The starting design is a 73-residue minibinder that rests its first and third helices against the photolyase/cryptochrome alpha/beta domain of deoxyribodipyrimidine photo-lyase from Buchnera aphidicola subsp. Baizongia pistaciae.

Target: NVNLMWFRNDLRLSDNSALHFSCRNNASTVLALFIATPKQWERHCLAPKKKMLIYKNIVALKKKITELGIIFYYYESTDYLESTNYIIEFCKIHKVTSIFFNLEYEFYERQRDKIIKKKLKKNNIIINCFHDSVL

Starting design: SELFRQSQEILEALVQFQELVERYEAASPGERARILPRMRRLIDARFGYPNAEPGRQELEQYVKNLAAALAAQ

The two are predicted to dock like this:
């Protein structure tokens, strides 16, 4: 079995429900993926300093998760629609059987997640979602 | 496959860029002036893929902001 940890705003190893559960079964291979969508950051009116913090956190996460033996994949996407198509193709190529992510509650992100959940179910990929309150 | 390879190259370039940011933050003003051209060259050399364009623009703006702040000192 192949578990995909899909990181979104939860670029951390500690206090991360989706990451924890993706790693619980020692018999499963774990892959990690983050998809950057800089145009979406503009829709949320992120300050320049906060956008650079995202890049800093990506690099820090890559270093830490590699120490755990988890391969970290990165993609820069134009928008959320392309992101959903990329995840499906990623899952097909890497033979992902289950995906793990923490729920997000804002409008655009809920719409993205609604679309990807439909595509994942169509492709027989098991979906594991978590409420992960941080801050 | 080629898209996956390009994405991993961009990630490695981000690692290198963040290393330059750390050096810049620790550096004297004179040293900062020498680091800025290195940041620009890294962006030019490693972020040329079409699908990296939005991220490239963000990094370019960041370096422009650093240069403006240094010149104001």
């Amino acid at each position: 079995n192949v578990n995909l940890m899909w990181f979104r705003n939860d670029l951390r190893l500690s206090d991360n429900s989706a990451l924890h559960f993706s790693c619980r079964n020692n018999a499963s291979t774990v892959l990690a993926l983050f998809i950057a969508t800089p145009k979406q950051w503009e829709r949320h009116c992120l300050a320049p300093k906060k956008k650079m913090l995202i890049y800093k956190n990506i690099v820090a996460l890559k270093k830490k998760i590699t120490e755990l033996g988890i391969i970290f994949y990165y993609y820069e996407s134009t928008d959320y629609l392309e992101s959903t198509n990329y995840i499906i193709e990623f899952c097909k190529i890497h033979k992902v059987t289950s995906i793990f992510f923490n729920l997000e509650y804002e409008f655009y992100e809920r719409q993205r997640d609604k679309i990807i959940k439909k595509k994942l179910k169509k492709n027989n990929i098991i979906i594991n979602c978590f409420h992960d309150s941080v801050l | 496959s080629e898209l996956f390879r390009q994405s991993q190259e961009i990630l490695e370039a981000l690692v290198q860029f963040q290393e330059l940011v750390e050096r810049y933050e620790a550096a004297s003003p004179g040293e900062r002036a020498r680091i800025l051209p290195r940041m620009r060259r890294l962006i030019d050399a490693r972020f040329g893929y079409p699908n990296a364009e939005p991220g490239r623009q963000e990094l370019e703006q960041y370096v422009k902001n650093l240069a403006a702040a240094l010149a104001a000192q």

The binder's first helix lies along the target strand from Phe72 to Tyr75 and the neighbouring helices, while its third helix meets target Pro38, Lys51, Met52, Tyr55 and Glu76. All structures and outcomes here are computed rather than measured, so real binding may differ.

Design 1 makes the binder mutations S7I and G55W. Ser7, in the first helix, touches target Tyr75; Gly55, in the third, hydrogen-bonds through its backbone to target Glu76. Does this pair disrupt association with the target?

Result: Yes, predicted association is severely disrupted, and the starting design stays. The binder cannot be placed reliably. Tryptophan may not fit where glycine approaches so closely, though either mutation could contribute.

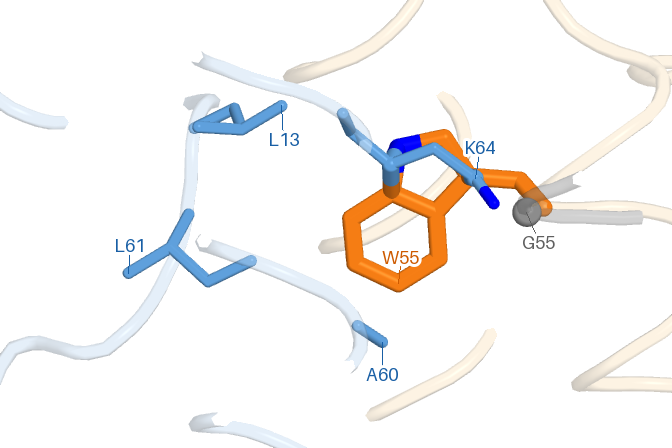
G55W, with the old binder overlaid on the new pose near target Leu13, Ala60, Leu61 and Lys64 (old side chain gray, new orange, target blue). The close-ups each come from a single predicted structure, whose polar contacts are dashed; a bond that most other predictions lack is treated as absent in the text.

Design 2 combines Q18E and G55N. Gln18, in the first helix, lies against target Lys56 and Val59, and Gly55 bonds to target Glu76. What is the expected affinity change?

Result: None to speak of is predicted, and neither mutation is kept. Glu18 forms a salt bridge with target Lys56, but Asn55 makes no lasting contact and binder Gln8 loses its bond to target Phe72. Gains and losses may cancel.

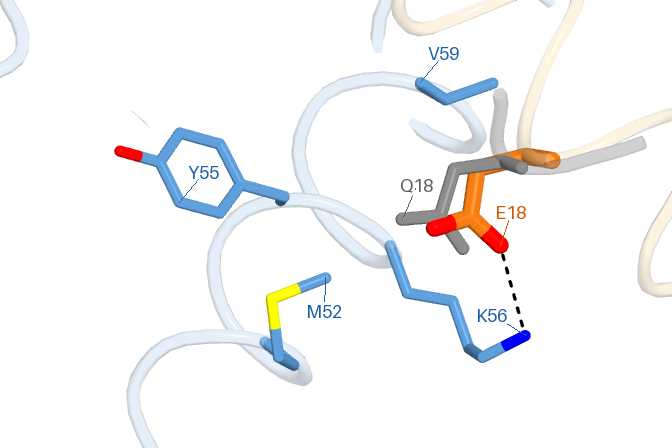
Q18E beside target Met52, Tyr55, Lys56 and Val59.

Design 3 makes I10T and Q18V. Ile10 touches target Tyr74, and Gln18 touches target Lys56 and Val59. Does this variant retain less affinity than the best design so far?

Result: No, it is predicted to hold more, and both mutations carry forward. Val18 adds target Tyr55 to its contacts, binder Val21 reaches target Met52, and Thr10 only grazes the strand. Valine may suit this largely hydrophobic patch, but its share cannot be separated from threonine's.

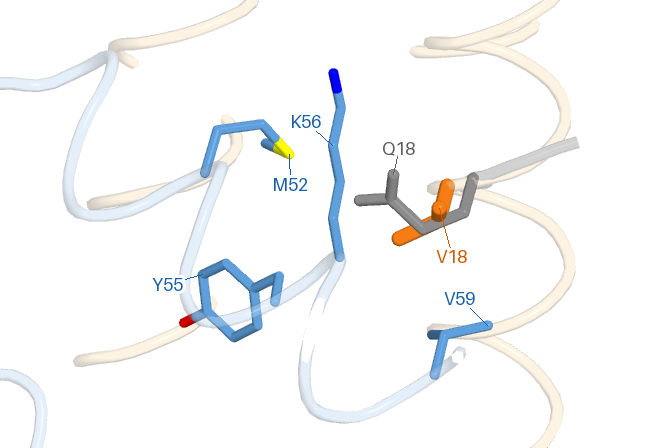
Q18V beside target Met52, Tyr55, Lys56 and Val59.

Design 4 pairs F4I with E58V. Phe4 sits against target Tyr86, Phe90 and Ile93. Glu58, in the third helix, forms a salt bridge with target Lys51 but lies near target Glu42. Does the pair reduce binding?

Result: No, it increases predicted binding, and both mutations are kept. Ile4 meets target Tyr73 and Ile93, and Val58 meets target Lys51 and Tyr55. Added packing and relief from like-charge repulsion may outweigh the lost salt bridge.

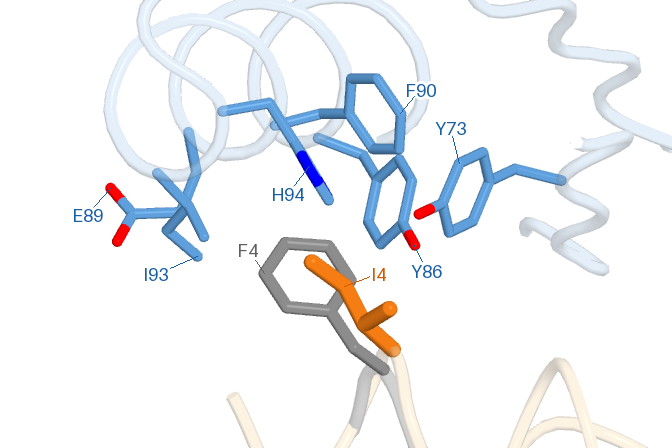
F4I among target Tyr73, Tyr86, Phe90 and Ile93.

Design 5 makes Q8M and L14V. Gln8 hydrogen-bonds to the backbone of target Phe72 and Tyr74; Leu14 touches target Tyr55, Val59 and Tyr74. Claim: this variant and the best design so far bind about equally. True or false?

Result: True, as modelled, and neither mutation is kept. Met8 rests on target Tyr73 without those bonds, and Val14 loses target Val59. A new bond from binder Ser7 to the target Tyr74 backbone may compensate.

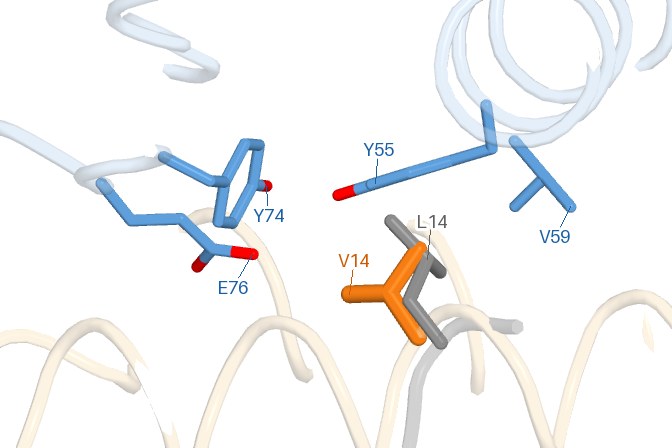
L14V near target Tyr55, Val59, Tyr74 and Glu76.

Design 6 makes Q6A in the first helix and P50R in a loop. Neither original residue consistently touches the target. Do these mutations disrupt association?

Result: No, computed association is unaffected, and they are set aside. The replacements also lack stable target contacts, which probably explains the indifference.

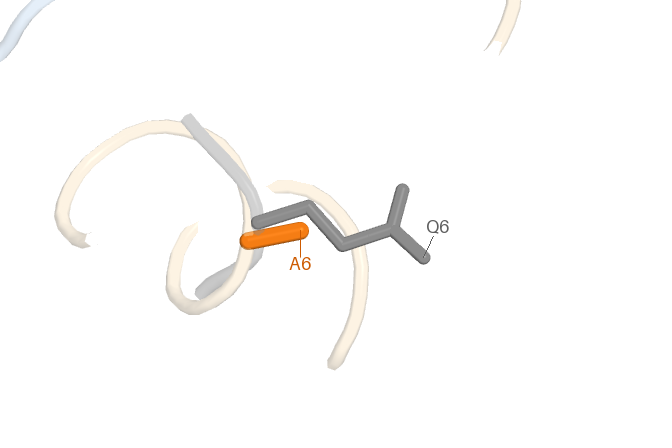
Q6A, with no target residue near enough to show.

Design 7 combines L3A and S7G early in the first helix. Leu3 touches target Tyr86, and Ser7 touches target Tyr75. What is the expected affinity change?

Result: An increase is predicted, and both mutations carry forward. Ala3 contacts target Tyr75 and Tyr86, Gly7 skims the strand, and binder Thr10 settles against target Tyr74 and Glu76. The helix may seat differently, although these contacts do not establish the cause.

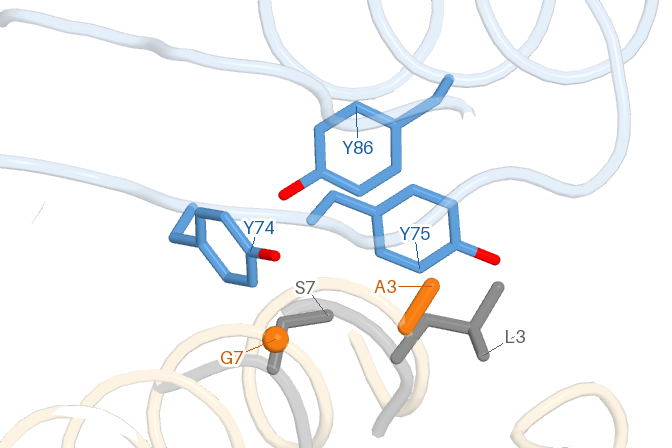
L3A and S7G beside target Tyr74, Tyr75 and Tyr86.

Design 8 makes S1W and G55L. Ser1, at the binder's tip, grazes target Ile93; Gly55 now just brushes target Pro38, Tyr55 and Glu76. Does this variant retain less affinity than the best design so far?

Result: Yes, it is predicted to retain less and is dropped. Trp1 covers target Tyr86, Glu89 and Ile93, and Leu55 meets target Tyr55 and Glu76. However, binder Leu59 and Thr10 lose their respective contacts with those last residues, suggesting that bulk at position 55 displaces useful packing.

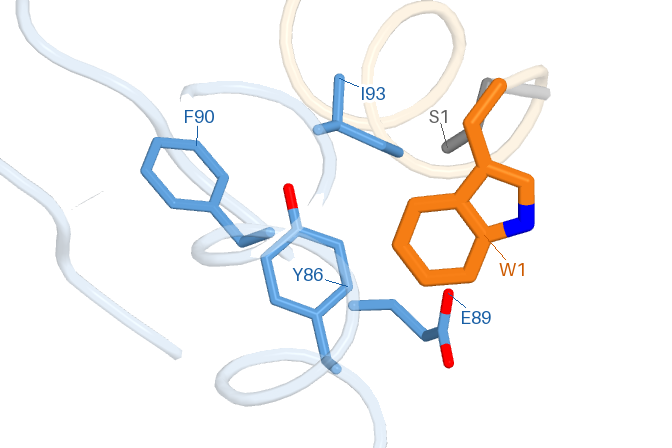
S1W near target Tyr86, Glu89, Phe90 and Ile93.

Design 9 pairs V15Q with V18M. Both valines touch target Val59, and Val18 also touches target Lys56. Does the pair reduce binding?

Result: Yes, it reduces modelled binding, so the valines stay. Gln15 hydrogen-bonds to target Lys62 and Met18 spreads onto target Met52 and Tyr55. Meanwhile, binder Glu12 and Glu25 lose their salt bridges to target Lys62 and Lys56, and binder Phe17 leaves Met52. The longer side chains may compete with their neighbours.

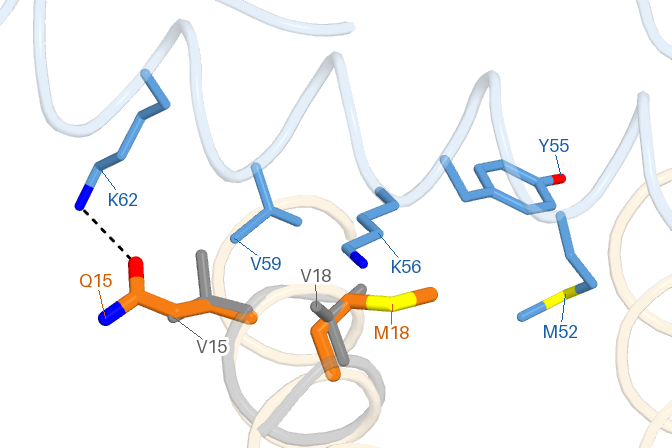
V15Q and V18M facing target Met52, Tyr55, Lys56, Val59 and Lys62.

Design 10 makes G7W and L14M. Gly7 skims target Tyr74 and Tyr75, while Leu14 rests on target Tyr55 and Tyr74. Claim: this variant and the best design so far bind about equally. True or false?

Result: True, by prediction, and neither mutation is kept. Trp7 lies along target Tyr74 to Glu76 and Met14 adds target Val59, perhaps offsetting packing that binder Ala3 and Ile4 lose at target Tyr86.

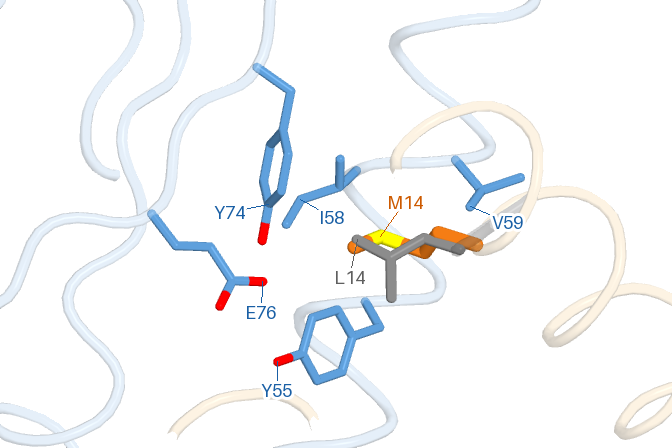
L14M among target Tyr55, Ile58, Val59 and Tyr74.

Design 11 combines I4F and Y62D. Ile4 nestles among target Tyr73, Tyr86, Phe90 and Ile93; Tyr62, in the third helix, touches target Lys49 and Met52. Does this pair disrupt association?

Result: No, predicted association is unaffected, and the pair is set aside. Phe4 trades target Tyr73 for Glu89, and Asp62 keeps only target Met52. Either hydrophobic residue appears workable at position 4.

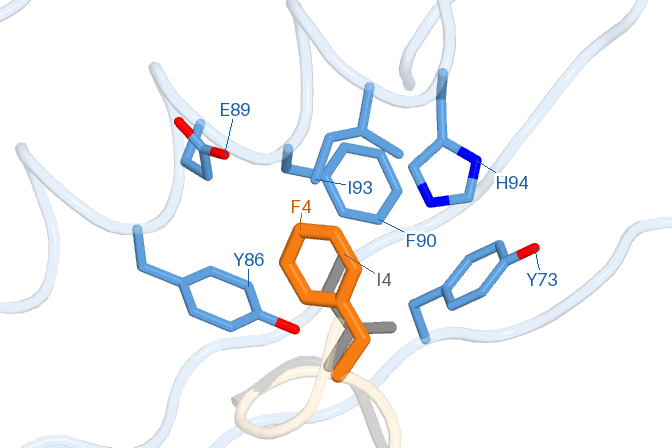
I4F among target Tyr73, Tyr86, Glu89, Phe90 and Ile93.

Design 12 makes V18Q and V21W. Val18 contacts target Lys56 and Val59, while Val21 hardly reaches target Met52 and Lys56. What is the expected affinity change?

Result: Essentially none is computed, and the valines stay. Gln18 keeps the same partners, and Trp21 sits against target Met52 and Lys56. Tryptophan may mask a loss, or valine at position 18 may matter little alone.

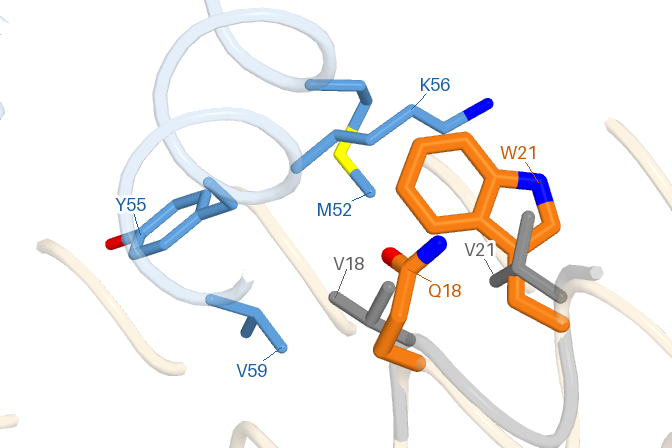
V18Q and V21W beside target Met52, Tyr55, Lys56 and Val59.

Design 13 pairs Q8L with V58Y. Gln8 bonds to the target strand's backbone, and Val58 touches target Lys51 and Tyr55. Does this variant retain less affinity than the best design so far?

Result: No, it is expected to retain about the same, and is not adopted. Leu8 gives up the strand bonds, but Tyr58 hydrogen-bonds to the backbone of target Pro48 and Met52, possibly repaying the loss.

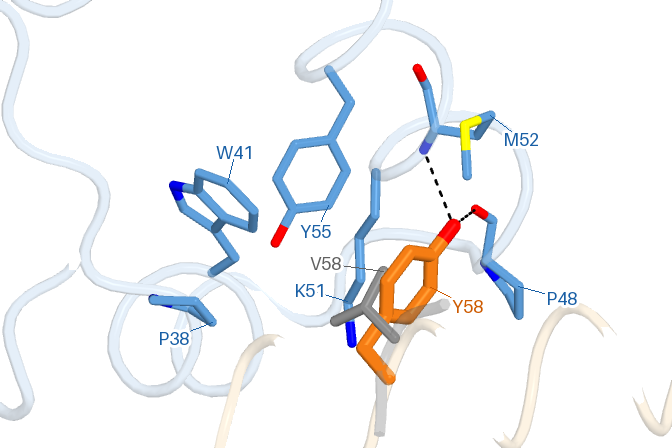
V58Y near target Pro48, Lys51, Met52 and Tyr55.

Design 14 makes S1V and Q8I. Ser1 grazes target Ile93, and Gln8 touches target Tyr73 while bonding to the flanking backbone. Does the pair reduce binding?

Result: Yes, predicted binding falls, and both mutations are dropped. Val1 rests on target Ile93 and Ile8 on target Tyr73, but the backbone bonds disappear. Methionine and leucine at position 8 come with new hydrogen bonds elsewhere, whereas this design gains none, which may explain the difference.

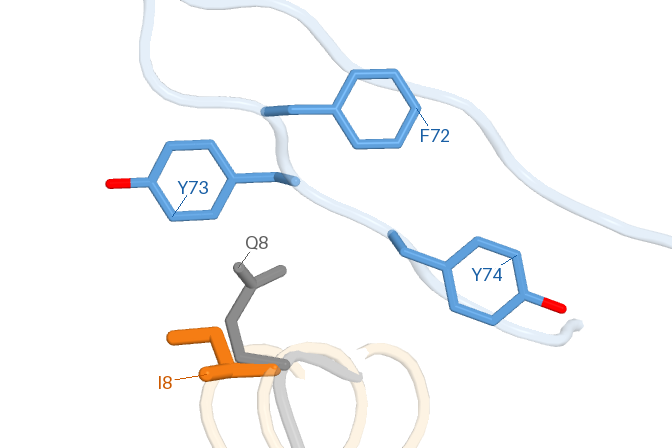
Q8I against target Phe72, Tyr73 and Tyr74.

Design 15 combines R38L and Y62H. Arg38, in the second helix, has no lasting target contact; Tyr62 touches target Lys49 and Met52. Claim: this variant and the best design so far bind about equally. True or false?

Result: True, in the predictions, and neither mutation is kept. Leu38 stays off the interface and His62 keeps only target Met52, suggesting that contact with target Lys49 is dispensable.

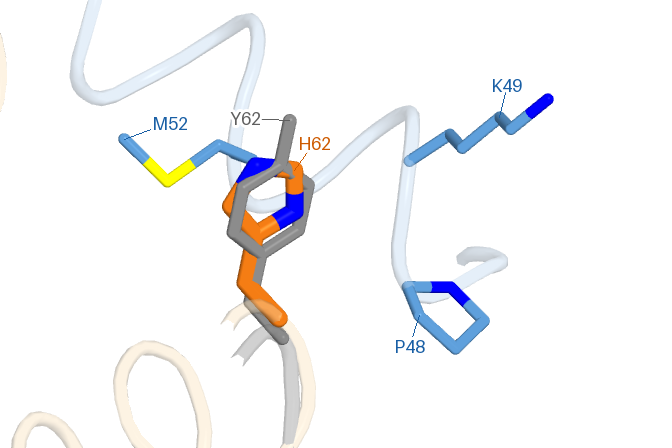
Y62H near target Pro48, Lys49 and Met52.

Design 16 makes T10H and Y62M. Thr10 lies against target Tyr74 and Glu76, and Tyr62 against target Lys49 and Met52. Do these mutations disrupt association?

Result: No, modelled association is unaffected, and they are set aside. His10 adds a hydrogen bond to target Glu76, and Met62 contacts target Lys51, Met52 and Tyr55. Contacts lost by binder Ala3, Glu12 and Phe17 may balance these gains.

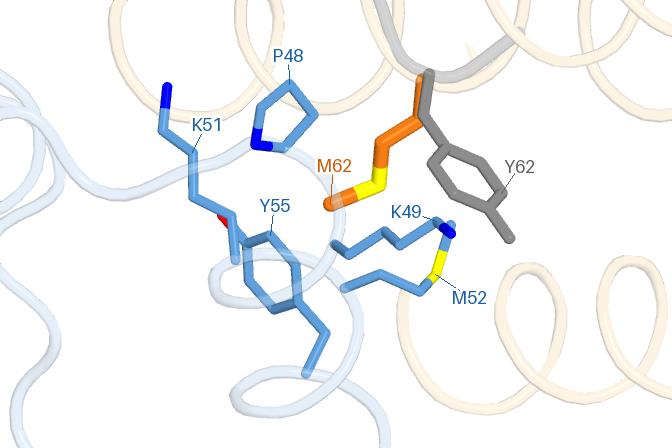
Y62M near target Lys49, Lys51, Met52 and Tyr55.

Design 17 pairs A3R with G30A. Ala3 touches target Tyr75 and Tyr86; Gly30, in the second helix, has no regular target partner. What is the expected affinity change?

Result: None of note is predicted, and neither mutation is kept. Arg3 preserves the packing and adds salt bridges to target Glu82 and Glu89, while Ala30 remains unengaged. The cost of stripping water from those charges may cancel their attraction.

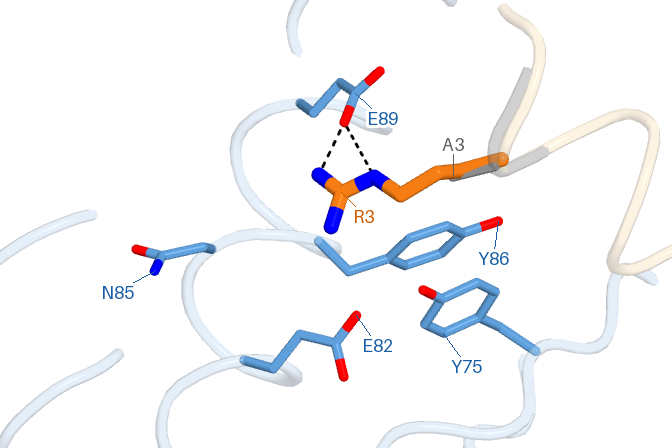
A3R near target Tyr75, Glu82, Tyr86 and Glu89.

Design 7 is the best overall, predicted to bind far better than the start. It carries L3A, F4I, S7G, I10T, Q18V and E58V.

Final design: SEAIRQGQETLEALVQFVELVERYEAASPGERARILPRMRRLIDARFGYPNAEPGRQVLEQYVKNLAAALAAQ

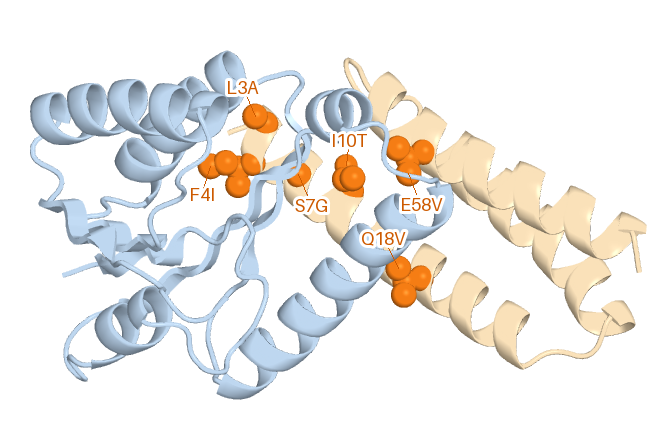
The final complex, with the target pale blue, the binder pale orange and side chains that differ from the start as orange spheres.

For this target, the predictions favor a hydrophobic face on the binder's first helix: isoleucine or phenylalanine at position 4 against target Tyr86, Phe90 and Ile93, then binder Leu11, Leu14, Val15, Phe17 and Val18 across target Tyr74, Tyr55, Val59 and Met52. Binder Gln8 supplies hydrogen bonds to the strand backbone, and binder Glu12 and Glu25 pair with target lysines. Small residues at binder positions 3, 7 and 10 accompany gains, though larger ones can be tolerated.

On the third helix, the predictions favor an uncharged residue at position 58 and accept varied side chains at 62. They disfavor bulky hydrophobic residues at 55, lengthening 15 and 18 together, and removing Gln8's bonds without compensation. Because the mutations come in pairs, each single-position preference remains an inference.